The starting design is an 80-residue minibinder with one helix and five strands, modelled against release factor glutamine methyltransferase.

Target sequence: MSHTTVTAHLREAGCVFAEDEARILLEAAQETASSDFADRHAVLGRLLARRVAGEPLEQIVGWVDFAGQRIAVAPGVFVPRQRTTLLAQQSILAVQTAGESARFLEAFCGVGAVATTVSRAFHGTQIHLGDHDETALGAARANVGAQATPHLLDCLVGLPQALTGSFDVISAVPPYVPDSAAQYLPHEAAEYEPATALFGGADGLDLVRRLITESRDWLAPGGVLLIELGSQQQQAATDFAEALGFIGRRTLGEDEQTVVLELRLRD

Starting binder: MKFRSFNMPVKTLEEKKEALREFAKNVIEHRPDYKGDISVSEIIINEFDILIGTVTYTDKDGKEKTYEIGDIPDNIYIKE

The predicted pose of the binder on its target:
Amino acid sequence: MSHTTVTAHLREAGCVFAEDEARILLEAAQETASSDFADRHAVLGRLLARRVAGEPLEQIVGWVDFAGQRIAVAPGVFVPRQRTTLLAQQSILAVQTAGESARFLEAFCGVGAVATTVSRAFHGTQIHLGDHDETALGAARANVGAQATPHLLDCLVGLPQALTGSFDVISAVPPYVPDSAAQYLPHEAAEYEPATALFGGADGLDLVRRLITESRDWLAPGGVLLIELGSQQQQAATDFAEALGFIGRRTLGEDEQTVVLELRLRD
Amino acid sequence: MKFRSFNMPVKTLEEKKEALREFAKNVIEHRPDYKGDISVSEIIINEFDILIGTVTYTDKDGKEKTYEIGDIPDNIYIKE
């Protein structure tokens, strides 16, 4: 099948960016198949059928391009969002400021897209991964490689006592979708990703507030907490953090919908 | 009425609004009941960080039709 033919099928199925998706599917079929034309065509047909059925493109091809890195993903995992590259950028700046030997934690790490980006930028950085899902931690460890120390965590509960007050940078995308926004989720998320990776309670901030509260015990002196959330949520999260002794700064994404909240404890 | 767009490269707010307007117009202009007078409201970010607006057109019976349109992380939709 040609790019034009694949694009037509994807557009018929409702894919908004059908040309880009067709290119990715063709590339994936070429990488998976032998040089045999018939095998490549058969692989492409199977990938296309899954996409037409509504499976997320990234789960189909097994990877997402994220911040210049190819991050491995599998069926059923939370797919790293492109808007999270803002958090990856802010995480790199924070590690750079703390020093290349900084101790970095990605909490709620999923497949570890942010931690992978940090590890590729700074070989000396001590990378820690936290998630409640053991399968996600396995994927994240594989993506980051030998730098990574995985922790099976409930938010931050489960970190070893020896690491108390030791993290220079903690970065996270907690589940932050408000429960009442479920009707707005794309089919790909609603049908193919775990609900525990998406929802954060009535205002979406249950896990954000937990993370802010718990991080006080784990941040090193001068350490920073970085959280992705929605632009309409950032004021409430900032107010909560400031009541707990943080000074907050925010960075607005180009979409004006994504915010990275930077939190440092007052001296 | 939901379209399949997931996790594409980050766009500016104005690029996202333009994409939403253009797809909504294209879908509506191809409806069997479409006659003309298509317009799209101002598109705003609502309290859930969703781009939201409306598309309005005149159907073949001369009636005005209005549908909600929106964009949640690259998922354009049209909803009655």

All structures and outcomes here are computed predictions about the interface, and none has been tested by experiment.

The binder's first strand runs along the target loop from G14 to F17. Binder L13, K16 and I45 meet another target loop, E254 to Q257, while binder F48, I50, I72 and Y77 gather around target Y184. Each mutant is compared with the baseline, the best design up to that point.

## Position 49

What does D49->S do in the binder's third strand? It is expected to help, and this mutant becomes the baseline. Serine keeps aspartate's hydrogen bonds to the backbone of target S231 and Q232, its backbone bond to Q257 and its contact with G230, but drops the bond to the S231 side chain. A small neutral hydroxyl may suit this site because it costs less to remove from water than a carboxylate. Contacts along the binder's first strand also rearrange, so the cause may not be purely local.

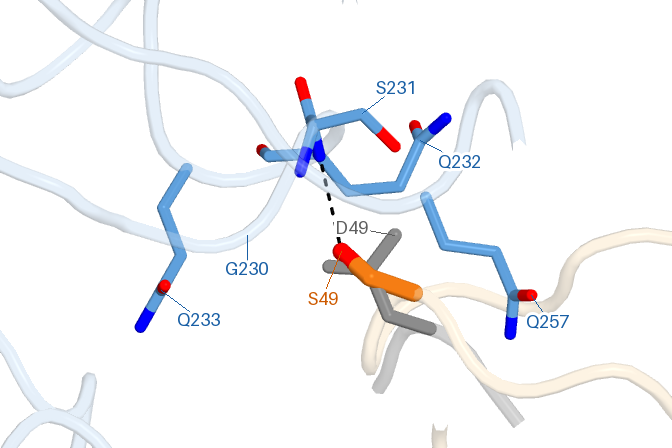
D49->S, with the old side chain gray, the new one orange, and target G230, S231, Q232, Q233 and Q257 blue. Here and below, any dashes link polar atoms that lie close in one sampled model; the discussion ignores those that don't recur across predictions.

## Position 51

How does L51->H fare on the same strand? The substitution is expected to hurt, so leucine stays. Leucine rests against target Q257, whereas the more polar histidine finds no lasting partner. Backbone hydrogen bonds from binder R4 to target V16 and binder L13 to target E254 also disappear, despite new contacts at target F17. Leucine probably helps seat the binder.

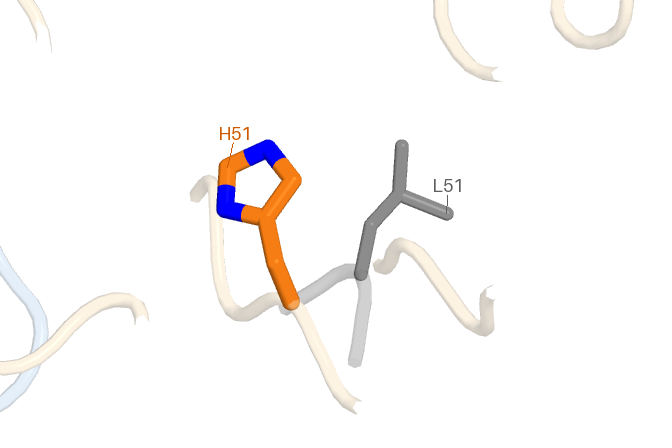
L51->H, with the old binder overlaid on the new pose and no target residue near enough to draw.

## Position 73

What follows from P73->Q in a binder loop? This is expected to help, and it joins S49 in the baseline. Proline lies against target R83. Glutamine instead hydrogen-bonds to target Y176, touches V177 and L198, and bonds to R81 through its backbone. Its reach, and the backbone NH that proline lacks, plausibly suit this site. The whole pose shifts too: binder K16 gains a salt bridge to target D255, while binder R4 loses its backbone pairing with target G14 and V16.

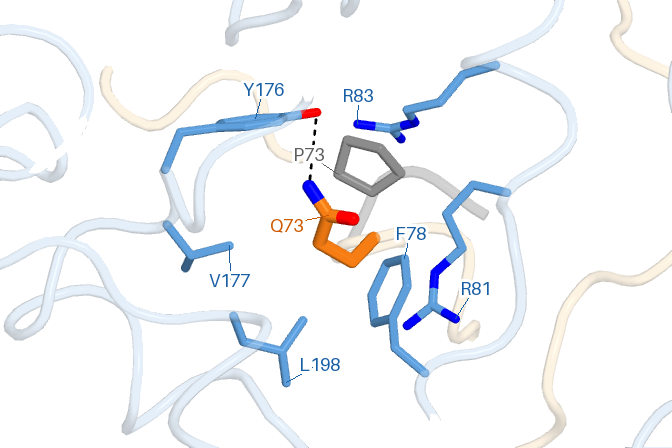
P73->Q near target R81, R83, Y176, V177 and L198, with the old binder overlaid on the new pose.

## Position 11

Does K11->L, in the loop before the binder's helix, matter? Little change is expected, and the baseline stands. Lysine only grazes target E254 and D255. Leucine meets target F17 and pairs its backbone with that of D255, yet these additions bring no clear benefit.

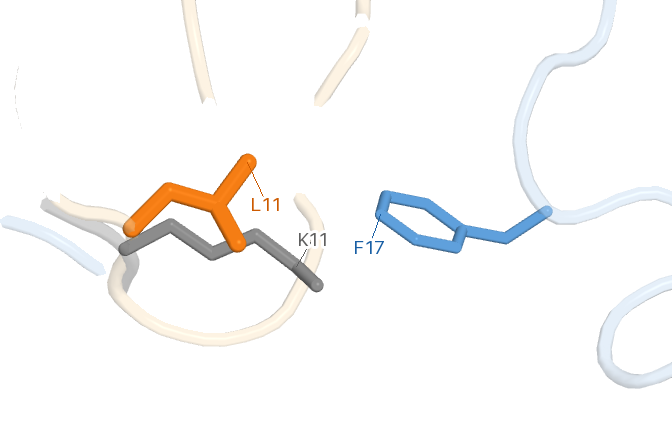
K11->L beside target F17.

## Position 4

What happens with R4->I in the first strand? It is expected to make no real difference, so arginine remains. Arginine hydrogen-bonds to the backbone of target A13 and V52. Isoleucine's side chain cannot do so and leans on target C15 instead, which suggests those bonds are dispensable.

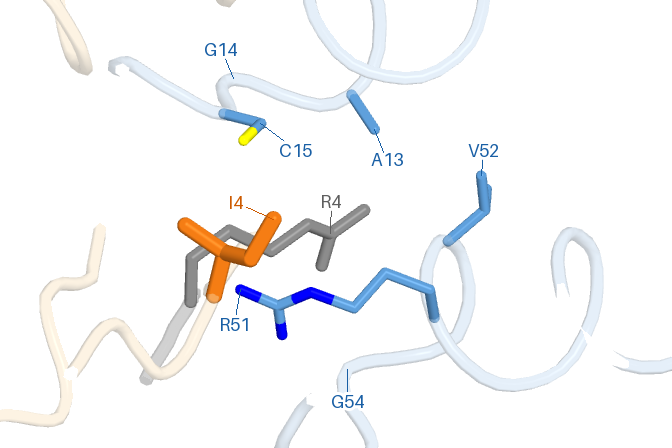
R4->I among target A13, G14, C15, R51 and V52.

## Position 26

And N26->L, on the binder's helix? The prediction is essentially level, and the substitution is set aside. Asparagine scarcely reaches target R11, while leucine settles against target G14 and V16. Binder F3 loses target G54, possibly offsetting the new nonpolar contact.

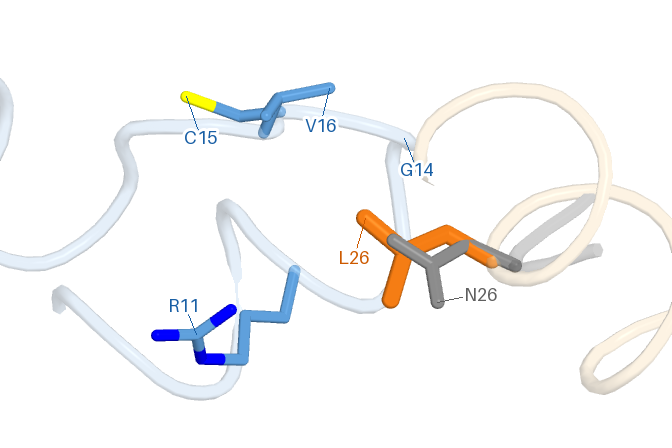
N26->L with target R11, G14, C15 and V16.

## Position 7

What does an aromatic ring do in the binder's first loop, through N7->Y? It is expected neither to help nor to hurt, and is not kept. Asparagine skims target L57, E58 and Q82. Tyrosine spreads across target F17, D20, E21, I24 and L57, showing that a broader footprint need not improve predicted binding.

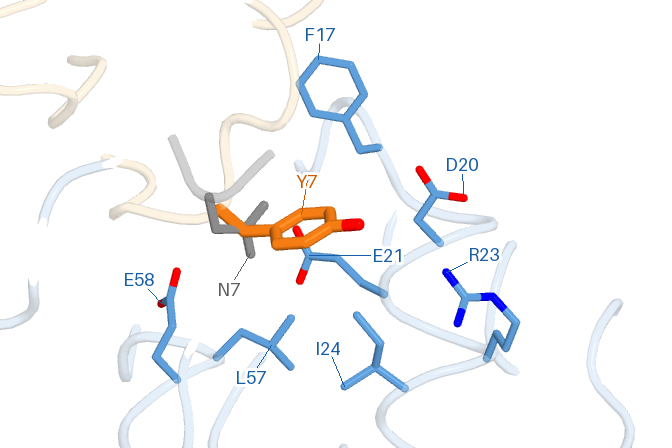
N7->Y near target F17, D20, E21, I24 and L57.

## Position 26 again

How does the helix take N26->Y? The expected effect is negligible, leaving the baseline as it is. Tyrosine makes fuller contact with target R11 than asparagine does. Elsewhere, contacts are traded: binder N75 gains target P186, for example, while binder H30 loses target E12. Neither larger residue tried here offers an advantage.

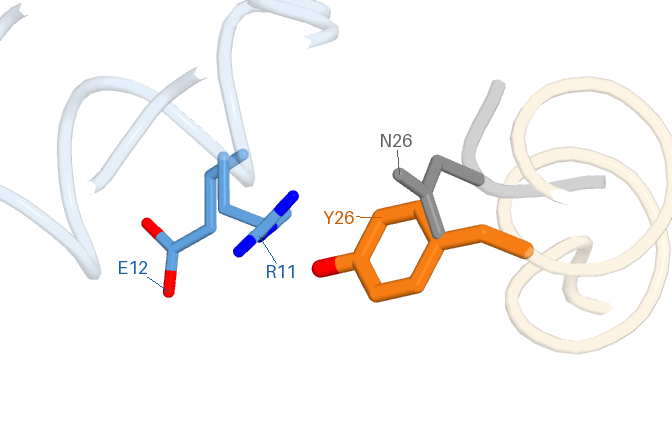
N26->Y beside target R11 and E12.

## Position 7 again

What about a positive charge in the first loop, with N7->R? No clear shift is expected, and asparagine stays. Arginine turns a glancing contact with target E58 into a salt bridge and also touches V79 and R81. Repulsion from target R81 may cancel the attraction, although the tyrosine result suggests this position simply has little influence.

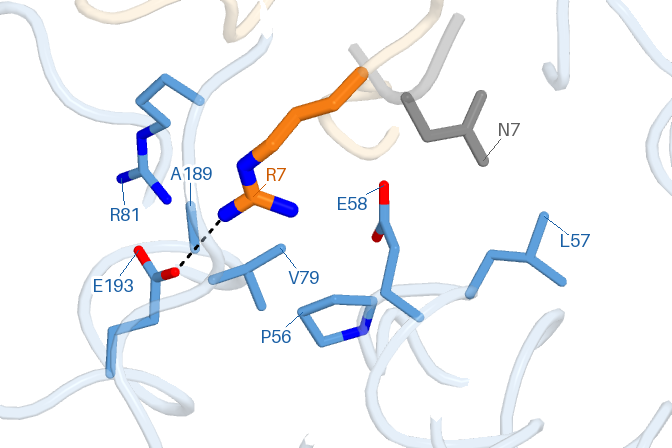
N7->R among target L57, E58, V79 and R81.

## Position 19

Does the added bulk of A19->V on the helix change anything? The mutant is expected to match the baseline and is not adopted. Alanine just brushes target V16, whereas valine lies against both V16 and F17. The nonpolar pairing is chemically sensible, and the contacts do not explain why it adds so little.

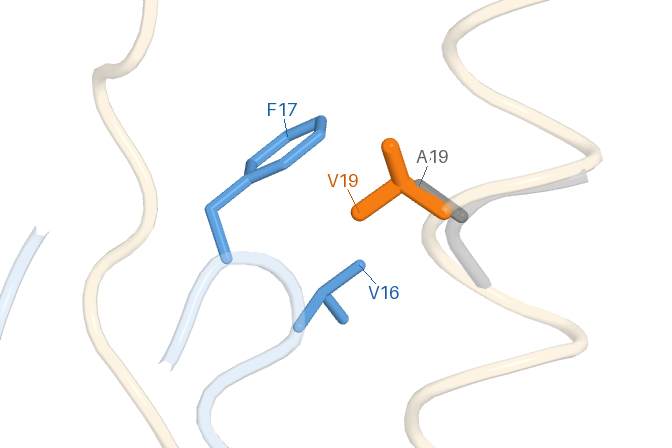
A19->V facing target V16 and F17.

## Position 8

What comes of M8->W in the first loop? Predicted binding holds about steady, so methionine is retained. Both side chains rest on target F17. The larger ring finds no additional partner, and methionine apparently supplies enough nonpolar surface already.

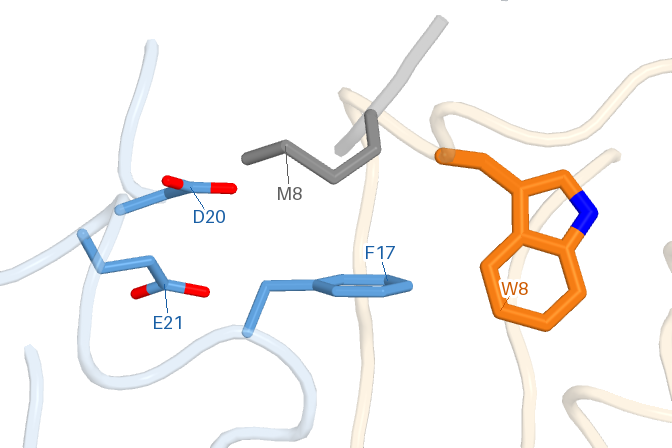
M8->W near target F17, D20 and E21.

## Position 76

Does moving a side-chain branch, as I76->L does in the fifth strand, count for anything? It is expected to be neutral, and isoleucine stays. Either residue makes only faint contact with target V16, so the interface probably has little means of telling them apart.

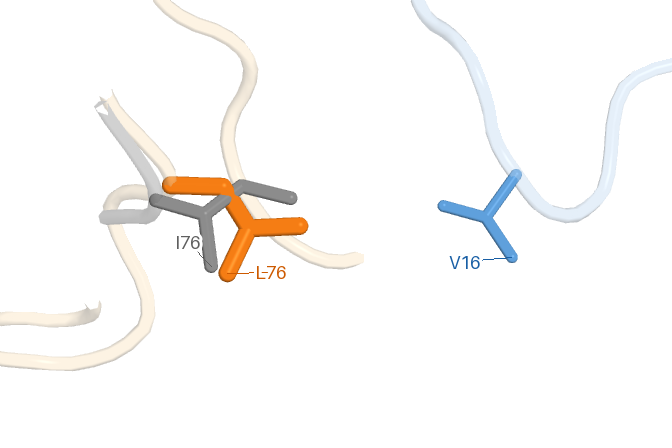
I76->L beside target V16.

## Position 4 again

How does the first strand respond to R4->Y? Neither help nor harm is expected, and the baseline holds. Tyrosine gives up arginine's bonds to target A13 and V52 and merely skirts E21 and R51. Binder N7 and N26 gain bonds to the backbone of target D65 and C15, respectively, which may compensate. As with isoleucine, arginine appears replaceable.

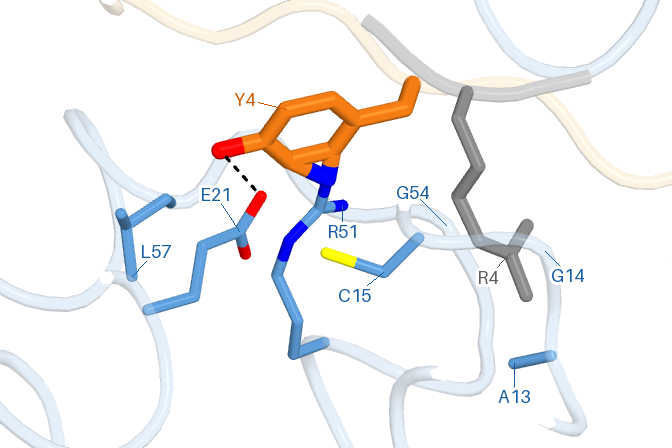
R4->Y with target A13, G14, C15, E21 and R51.

## Position 30

What is the effect of H30->N on the helix? The prediction hardly moves, and histidine is kept. Histidine touches target E12, while the smaller asparagine has no consistent partner. That contact therefore seems to contribute little.

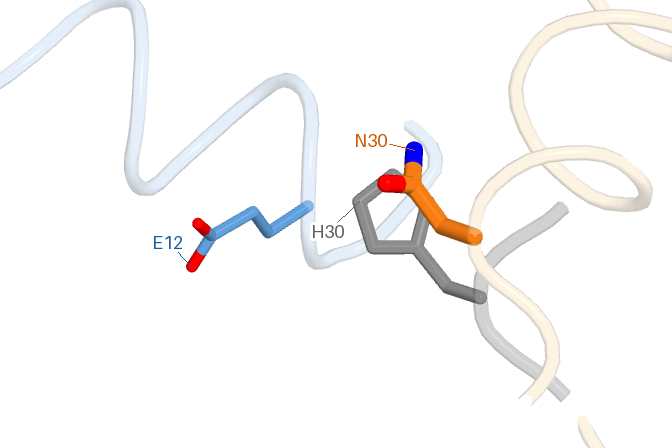
H30->N near target E12.

## Position 3

What does a hydroxyl do in the first strand, with F3->Y? It is expected to leave binding much the same, so phenylalanine remains. Phenylalanine sits against target G54, P186, E188 and A189, whereas tyrosine contacts G14 instead. This end of the binder can apparently lie in more than one comparable arrangement.

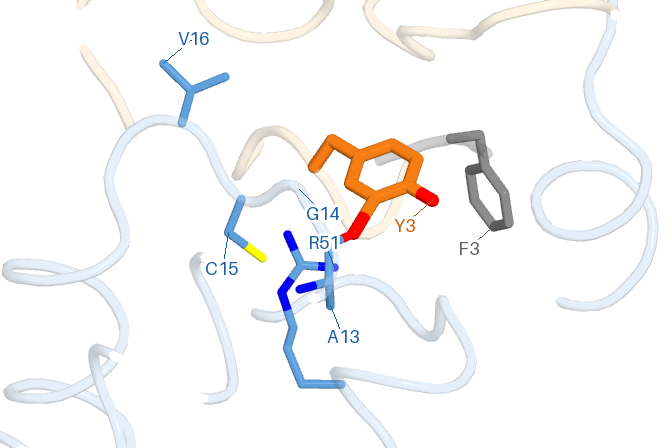
F3->Y near target A13, G14, C15, V16 and R51, with the old binder overlaid on the new pose.

## Position 50

Does trimming the third strand's isoleucine, I50->V, matter? No appreciable change is expected, and the substitution is left out. Valine still reaches target Y184, and binder N46 gains a hydrogen bond to that tyrosine. Either branched nonpolar side chain seems adequate against the ring.

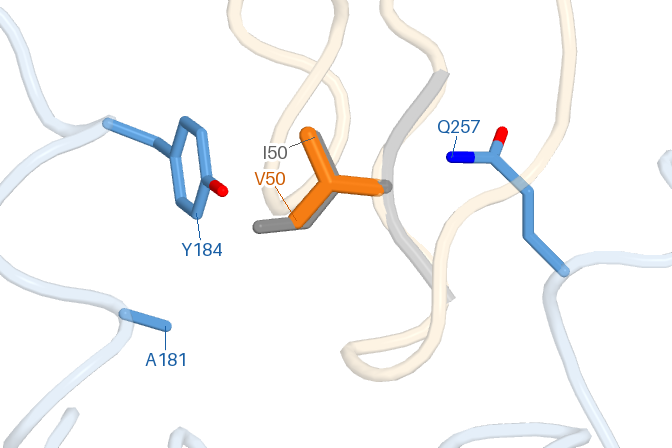
I50->V with target A181, Y184 and Q257.

## Position 71

What happens when D71->N removes a charge from the fourth strand? The mutant is expected to be on a par with the baseline, which stays. Aspartate lies at the fringe of target R83 and Q257, and asparagine only grazes Q257. The charge is probably too loosely engaged to matter.

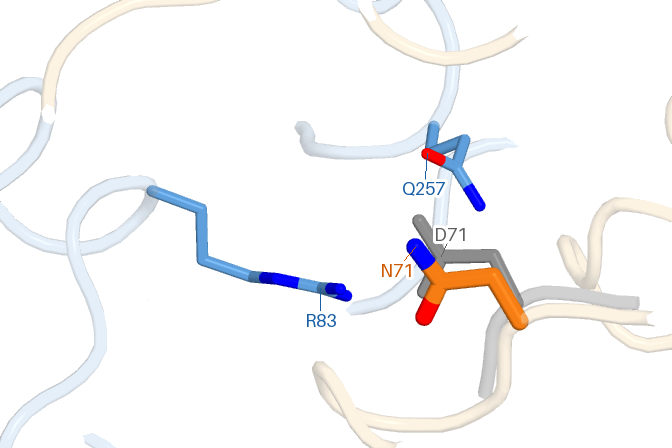
D71->N beside target R83 and Q257.

## The resulting design and what the target favors

The best design carries D49->S and P73->Q. Its predicted interface is far better than the starting one and is modelled with confidence.

Final binder: MKFRSFNMPVKTLEEKKEALREFAKNVIEHRPDYKGDISVSEIIINEFSILIGTVTYTDKDGKEKTYEIGDIQDNIYIKE

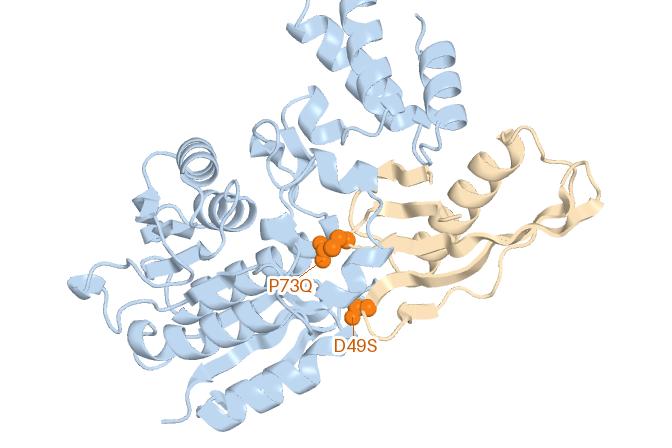
The final complex, with the target pale blue, the binder pale orange, and the side chains from D49->S and P73->Q as orange spheres.

The predictions favor neutral hydrogen-bonding side chains at two binder positions: a small one at 49, against the backbone of target S231 and Q232, and a longer one at 73, reaching target Y176. At binder position 51 they favor nonpolar leucine against target Q257.

Around these, the model places binder F48, I50, I52, I72 and Y77 in a nonpolar and aromatic cluster on target Y184. Binder L13, K16 and I45 hold the target loop from E254 to Q257, and salt bridges join binder K16 to target D255 and binder D74 to target R83. Of these supporting positions only 50 is varied, so their importance is inferred from the structure.

The predictions argue against histidine at binder position 51 and against returning to aspartate at 49 or proline at 73. They give little reason to add bulk near the target stretch from R11 to F17, where contacts come and go with little effect. What they favor is well-placed polar groups at 49 and 73, with the nonpolar contact at 51 preserved.